# Designing a nanobody against a bacterial immunity protein

The target is a bacterial Immunity protein 63 domain-containing protein.

Target sequence: MIIKLKNKIESEVAKIGNLKLDEFGIYFSEQPSYYPEGISVIEDGNGRYNLVFTERGEITSEIPKLDDNEVTYQILKIIIKNISSHNIDEKDVDLIDNLIKNNEFEKVSQLVEKVQENRYRYEKELFEKISPLYTSWYEREHS

Starting nanobody, numbered sequentially: QVQLQESGGGLVQAGGSLRLSCAASGNTSSSLIYGWYRQAPGKEREFVAAIWVDGHTVYADSVKGRFTISRDNAKNTVYLQMNSLKPEDTAVYYCASNPVRYWGQGTQVTVSS

The predicted pose of the binder on its target:
């Protein structure tokens, strides 16, 4: 059951790139074990899953009782947000840095908002390559 | 919504060191940049240092080489290590995110000569 879920998620991720889940710190394990660093997908029995977030051996958060689509969506969102955080235009970084140094607070606020809107648009494009369902869930979270 | 709480301010002799902390809570995953700013009496608030989500840092010229900004993602905490302090560094220091959208209440740093 957990292997079937892993294969499903790998298939969905393949639609946006040649990406390995463990490179994002995402691991699949049978209960009750979890990895000391990263994100563990743990089967809870009756076709449900828990996401367990750990840092330095400690659980920092948990999302319990997810079905197949919910856990797939959460994993895709983690991956997509990671990709988008590393896709910020260097020119925008340079401009924001300069405006910060010159205490141009209003311009900084406006530009950061624009960068965040561009990130959302890019993230939505990635979801669209995978599934209309997950795209609609992402849109609803941001409406 | 991000809430920010500074700590670590105080009185220190010129040439001394102090470490400020900024604990972030709330929707911290939305924070792209954290920054430190300061305001001396009768002066405008000014930039000190900033750190991006990917670890990239930026400093005001007046503190470069003396101050170091860092972050601990596990604790959602941003630090400002201040070395070689001068009387002109005396100010209320503010933590902010994105990087001027959400503000802490500030912590006083006083550098005596």
């Amino acid at each position: 059951m957990i292997i079937k879920l892993k294969n499903k998620i790998e298939s969905e991720v393949a639609k946006i790139g040649n990406l390995k889940l463990d490179e994002f710190g995402i691991y699949f394990s049978e209960q009750p074990s979890y990895y000391p660093e990263g994100i563990s997908v743990i089967e809870d029995g009756n076709g449900r899953y828990n996401l367990v977030f750990t840092e330095r051996g400690e659980i920092t958060s948990e999302i319990p009782k997810l079905d197949d689509n919910e856990v797939t969506y959460q994993i895709l969102k983690i991956i997509i947000k990671n990709i988008s955080s590393h896709n910020i235009d260097e020119k925008d970084v340079d401009l924001i840095d300069n405006l910060i140094k010159n205490n141009e607070f209003e311009k900084v606020s406006q530009l950061v908002e624009k960068v965040q809107e561009n990130r959302y648009r890019y993230e939505k494009e990635l979801f669209e390559k995978i599934s209309p369902l997950y795209t609609s869930w992402y849109e609803r979270e941001h409406s | 919504q991000v809430q920010l709480q500074e700590s670590g301010g105080g009185l220190v002799q010129a040439g001394g060191s102090l470490r400020l902390s900024c604990a972030a809570s709330g929707n911290t995953s939305s924070s792209l940049i954290y920054g430190w700013y300061r305001q001396a009496p009768g002066k405008e608030r000014e930039f000190v240092a900033a750190i991006w989500v990917d670890g990239h840092t930026v400093y005001a010229d007046s503190v470069k080489g003396r101050f170091t900004i860092s972050r601990d993602n596990a604790k959602n905490t941003v630090y400002l290590q201040m070395n070689s302090l001068k009387p002109e560094d005396t100010a209320v220091y503010y933590c902010a995110s994105n990087p001027v959208r959400y503000w802490g209440q500030g912590t006083q740093v006083t550098v005596s000569s």

Every structure and binding effect described here is a computed prediction rather than a measurement.

1. What does S30V/N98L/R101Y do in CDR1 and CDR3? Result: predicted affinity is about the same, and the starting design remains the parent sequence. V30 keeps the backbone hydrogen bond to target Q116, L98 moves from target V112 to I100 and V108, and Y101 trades a salt bridge with target E113 for packing on F105 and V108. Binder P99 and V100 lose their hold on that patch, so gains and losses may cancel.

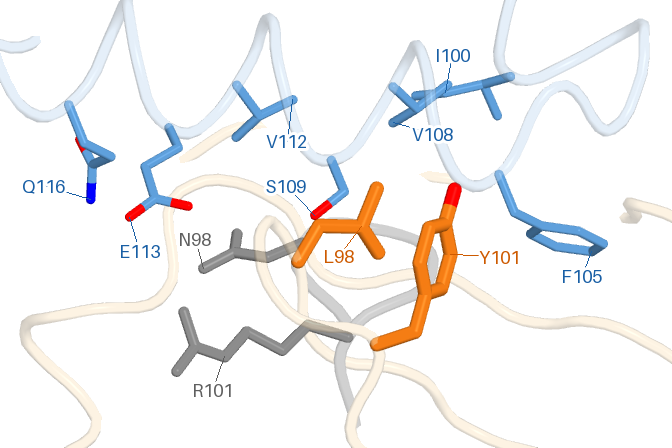
R101Y and N98L near target I100, F105, V108 and E113, with old side chains gray, new ones orange and target residues blue. Here and below, any dashes link polar atoms that lie close in one sampled model; some don't hold up in repeat predictions, and the text doesn't count them.

2. How does S30P/L32P/H56Y fare in CDR1 and CDR2? Result: the predicted effect is strongly negative, with no reliable binding pose. In the parent sequence, S30 and L32 engage target Q116 and V115, and H56 hydrogen-bonds to target D97. Prolines restrict the backbone and may distort CDR1, though H56Y could also contribute.

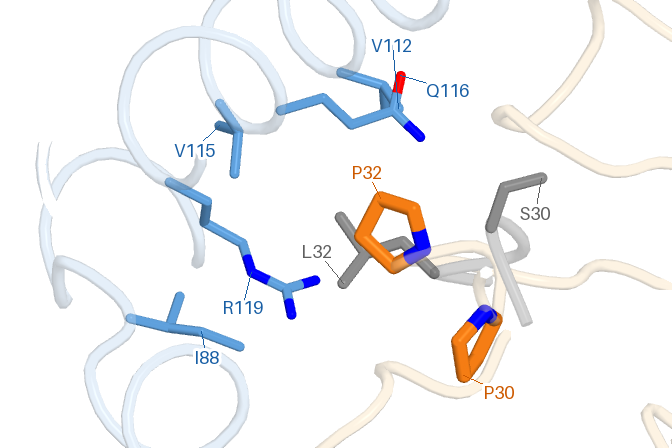
L32P and S30P beside target V115, Q116 and R119.

3. What about S30A/I33Q in CDR1 with Y59G in CDR2? Result: predicted affinity barely moves, so the parent sequence stays. The nanobody adopts a different pose, in which A30 lacks the bond to target Q116. Binder positions 33 and 59 only graze the target before and after, which may explain why they tolerate such different side chains.

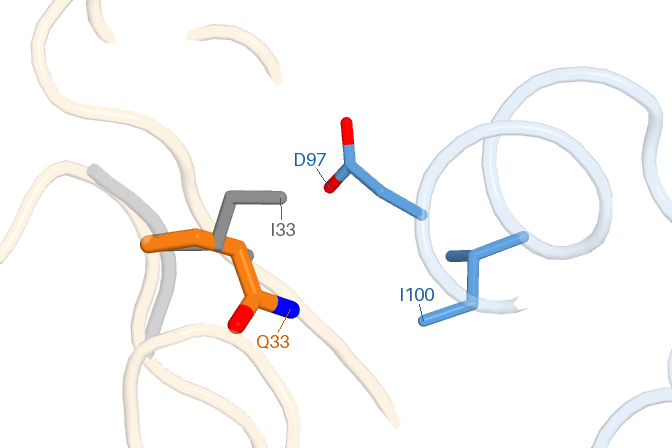
I33Q near target D97 and I100, with the old binder overlaid on the new pose.

4. Does S30F/P99T/R101Y, in CDR1 and CDR3, change anything? Result: the predicted effect is neutral, and the mutations are dropped. F30 merely brushes target Q116, T99 leaves target I100 and V108 for S109, and Y101 gives up the salt bridge to target E113. New packing by binder L32 and I33 on target V112 and I100 may compensate.

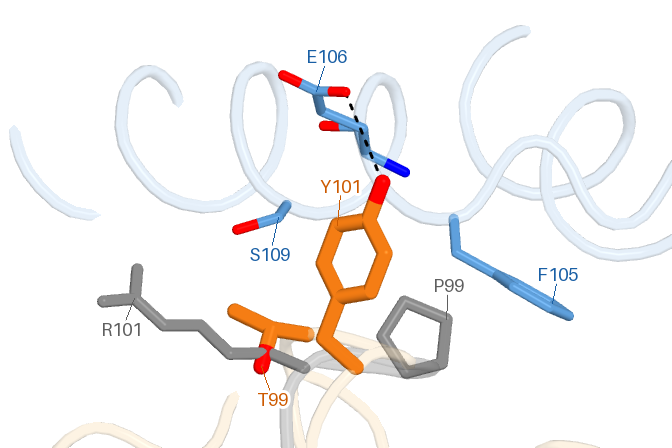
P99T and R101Y near target F105 and S109, with the old binder overlaid on the new pose.

5. What happens with S30F/L32V in CDR1 and N98S in CDR3? Result: predicted affinity is far lower, and the complex cannot be modelled with confidence. S30F was tolerated in trial 4, which points toward the other mutations or the combination. Both shorten side chains that rest on the target, L32 on V115 and Q116, and N98 on V112.

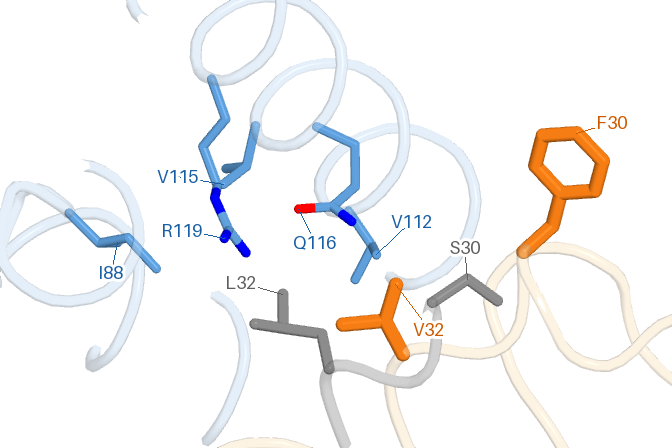
L32V and S30F beside target V112, V115 and Q116.

6. How do W52R/H56K in CDR2 and R101K in CDR3 perform together? Result: the predicted effect is very negative, and no dependable pose emerges. The parent's W52 covers target V93 and I96 and, like H56, hydrogen-bonds to target D97. Positive charges might suit that aspartate, but arginine is probably a poor substitute for a broad ring on the nonpolar residues.

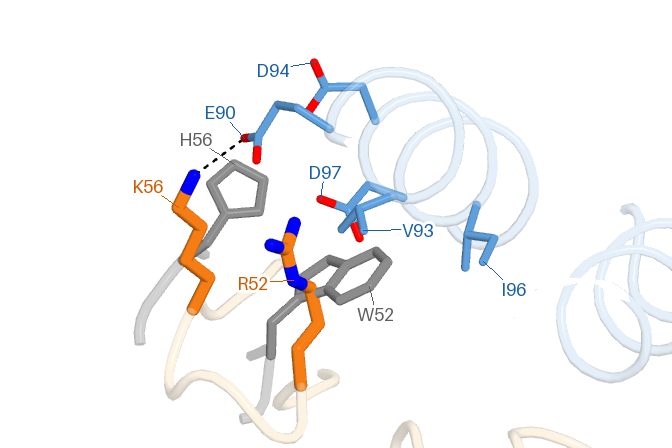
W52R and H56K beside target V93, I96 and D97.

7. What comes of L32V in CDR1 with D54S/V58L in CDR2? Result: predicted affinity is higher, and this becomes the parent sequence. V32 still packs on target V115 and Q116, so valine here is not harmful in every setting. S54 makes a backbone hydrogen bond to target H86, where aspartate had no stable contact, and the longer L58 adds target I100 to its contacts with D97 and K101. Extra nonpolar burial and one less negative charge near an acidic helix could both help.

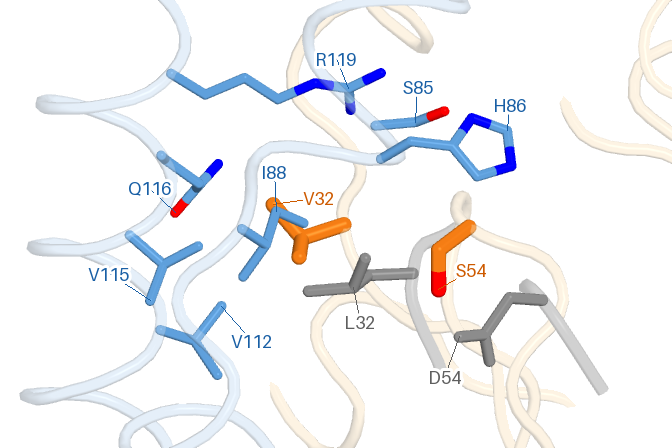
L32V and D54S with target H86, V115 and Q116.

8. What is the effect of I33L/W52A/V100P, one mutation in each CDR? Result: a large negative effect is predicted, with no trustworthy pose. Alanine removes the ring that packs on target I88, V93 and I96 and bonds to D97, making W52 a suspect again. Proline may also disturb CDR3, where V100 meets target F105, while I33 has little contact to lose.

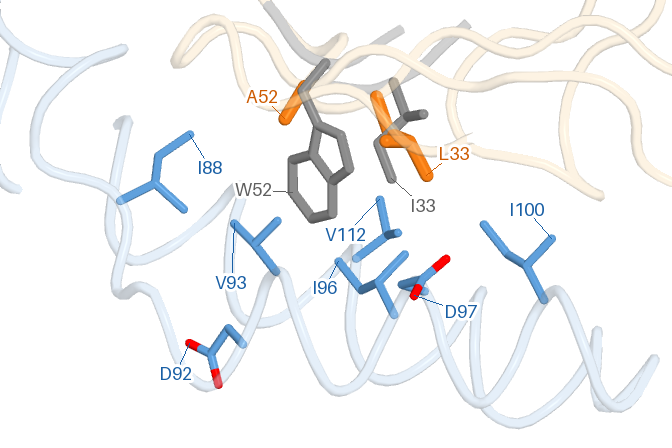
W52A and I33L near target I88, V93, I96, D97 and I100.

9. Where does S29L/S31T in CDR1 with H56R in CDR2 lead? Result: the predicted effect is positive, and all three mutations are carried forward. L29 keeps the backbone bond to target K81 and adds packing on K81, Y138, E141 and H142, while T31 preserves the backbone bond to target R119. R56 replaces a hydrogen bond to target D97 with salt bridges to E90, D94 and D97. Leucine filling a surface that serine leaves open and arginine meeting an acidic cluster are both plausible sources of the gain.

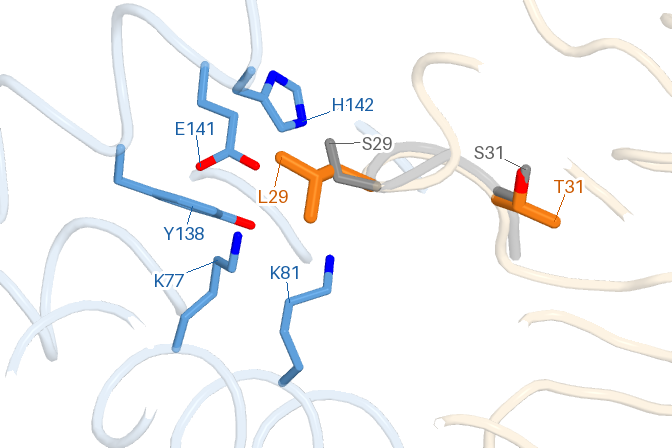
S29L and S31T near target K81, Y138, E141 and H142.

10. How does S30T/T31M in CDR1 with N98V in CDR3 compare? Result: predicted affinity is much lower. The backbone bonds to target Q116 and R119 survive, but the additional bond from S30 to Q116 goes. V98 shifts from target V112 to I100, while binder P99 loses target I100 and V108 and binder L29 loses packing on target K81. These rearrangements may matter, but they do not clearly account for so large a drop.

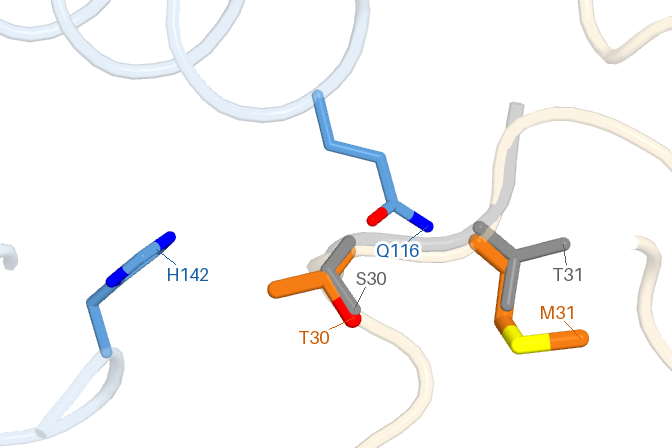
S30T and T31M beside target Q116 and H142.

11. What does S54N/R56Q in CDR2 with R101E in CDR3 bring? Result: the predicted effect is negative. N54 gains packing on target H86, but neutral Q56 cannot form arginine's salt bridges with target E90, D94 and D97, the likeliest cost. E101 only skims target Q116, at a position where the parent's arginine no longer has a stable partner.

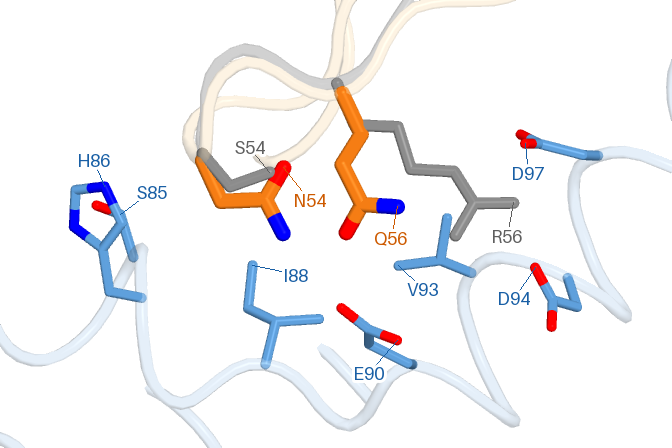
R56Q and S54N near target H86, E90, D94 and D97.

12. Does I33L in CDR1 with P99V/R101D in CDR3 make a difference? Result: predicted affinity is essentially unchanged, leaving the trial 9 design as the parent sequence. V99 adds target F105 to proline's contacts with I100 and V108, while L33 stays peripheral. D101 hardly reaches target Q116, and binder S30 loses a hydrogen bond to that residue, perhaps offsetting the added packing.

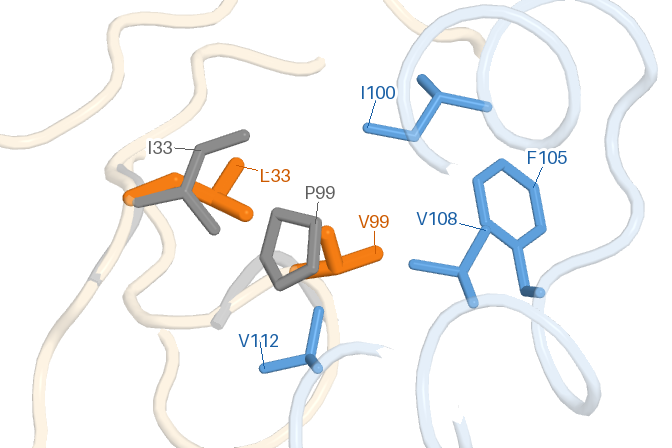
P99V and I33L near target I100, F105, V108 and V112.

13. What follows from N27I/S30L in CDR1 and Y59F in CDR2? Result: predicted affinity is lower. Isoleucine cannot make N27's hydrogen bonds to the target backbone at E141 and H142. L30 packs on target H142 but loses serine's additional bond to Q116, and position 59 still just grazes target K101. The lost polar contacts probably outweigh the new packing.

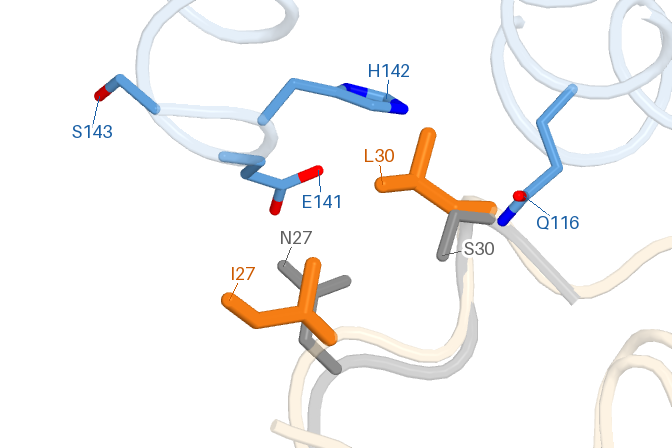
S30L and N27I beside target Q116, E141 and H142.

14. How does V53H/S54G/R56K, all in CDR2, turn out? Result: the predicted effect is sharply negative. H53 adds a hydrogen bond to target S85, G54 remains marginal, and K56 pairs with target D94 and D97 but misses E90. The pose shifts, costing binder N27 its bond to target E141 and binder L29 its bond to target K81 and packing on Y138. These CDR2 changes may therefore do their damage partly through CDR1.

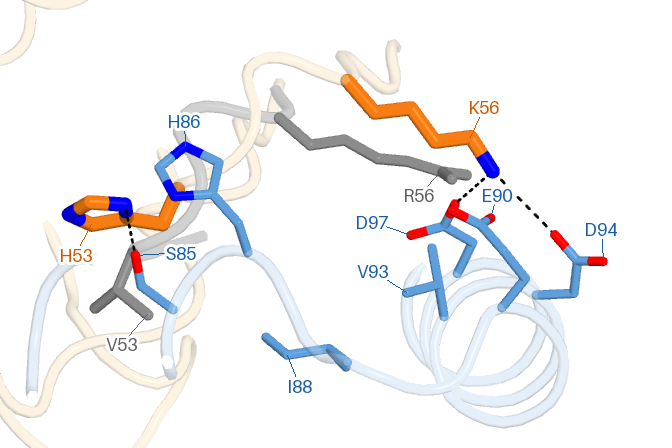
R56K and V53H near target S85, E90, D94 and D97.

15. What if S30N/V32L/L58V restores two starting residues in CDR1 and CDR2 and adds an asparagine? Result: the predicted effect is about neutral, and the parent sequence is retained. N30 bonds to target K81, Q116 and R119, L32 spreads onto target S85, I88 and R119, and V58 lets go of target I100. The pose shifts and CDR1 again loses contacts with target E141 and Y138, but here new ones may make up for them.

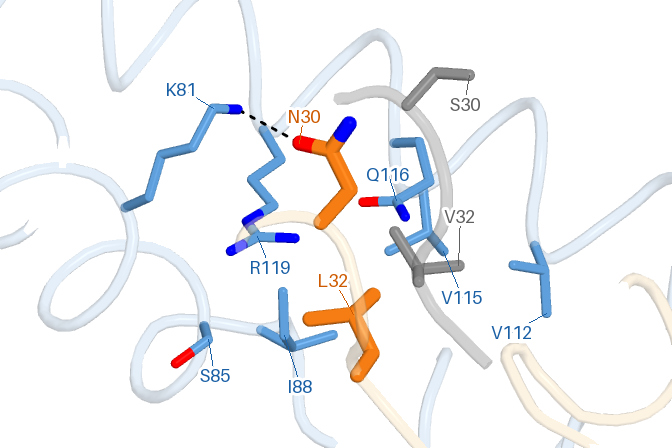
V32L and S30N among target K81, S85, I88, Q116 and R119.

16. What does V53F/S54P in CDR2 with V100F in CDR3 do? Result: predicted affinity is far lower, and the nanobody cannot be placed reliably. The parent's V53 rests on target S85 and its V100 on target F105. Phenylalanine may be too bulky at either site, or proline may strain CDR2, and this trial cannot separate those causes.

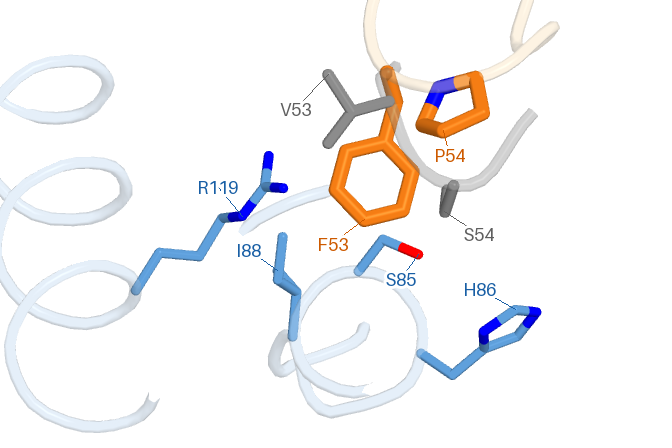
V53F and S54P beside target S85, H86 and R119.

17. How does I33L in CDR1 fare with P99V/R101Q in CDR3? Result: predicted affinity is higher, and the mutations are kept. V99 again packs on target I100, F105 and V108, L33 stays peripheral, and Q101 hydrogen-bonds to target Q116. Binder S30 switches a bond from target Q116 to H142, and framework F47 gains contacts with target K101 and N103. Only position 101 differs from trial 12, so glutamine outperforms aspartate in this background, plausibly because it is longer and uncharged near target E113.

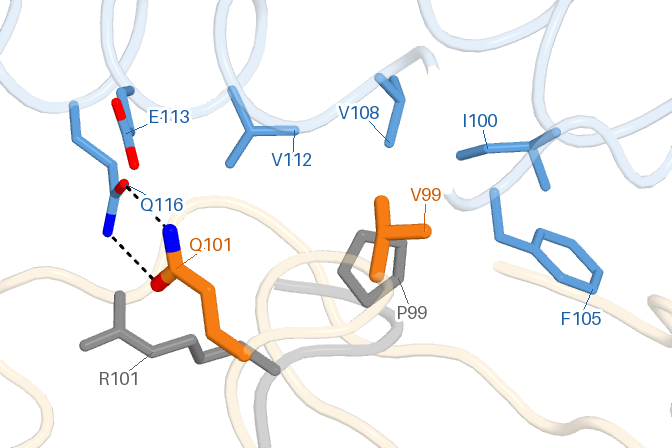
P99V and R101Q near target I100, F105, V108, E113 and Q116.

The trial 17 design is the best overall, combining the mutations from trials 7, 9 and 17. Its interface is modelled with confidence, and its predicted affinity is far higher than that of the starting nanobody.

Final sequence: QVQLQESGGGLVQAGGSLRLSCAASGNTLSTVLYGWYRQAPGKEREFVAAIWVSGRTLYADSVKGRFTISRDNAKNTVYLQMNSLKPEDTAVYYCASNVVQYWGQGTQVTVSS

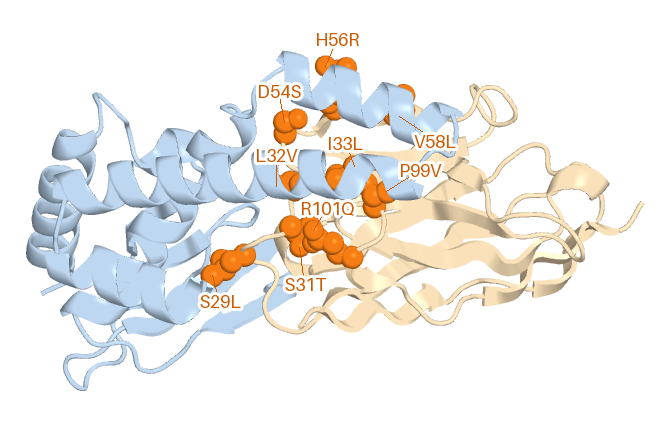
The final complex, with the target pale blue, the binder pale orange and side chains that differ from the start as orange spheres.

What does this target want from a binder? The predictions favor nonpolar cover for target I100, F105 and V108, supplied by binder L58, V99 and V100 with framework Y37 and F47. Beside that patch, they favor tryptophan at binder position 52, over target V93 and I96, and arginine at 56, facing the acidic D94 and D97.

In CDR1, the favored arrangement has leucine at 29 against target K81, Y138 and H142, an aliphatic side chain at 32 on target V115 and Q116, and a hydrogen-bonding asparagine at 27. Residues 29 to 31 also bond through their backbone to target K81, Q116 and R119. In CDR3, glutamine at 101 offers target Q116 a neutral polar partner.

The predictions argue against replacing W52, removing the charge at 56, adding bulk at 53, or introducing prolines at 30, 32, 54 or 100. Each of those changes came with other mutations, so the warnings apply most firmly to the combinations tried.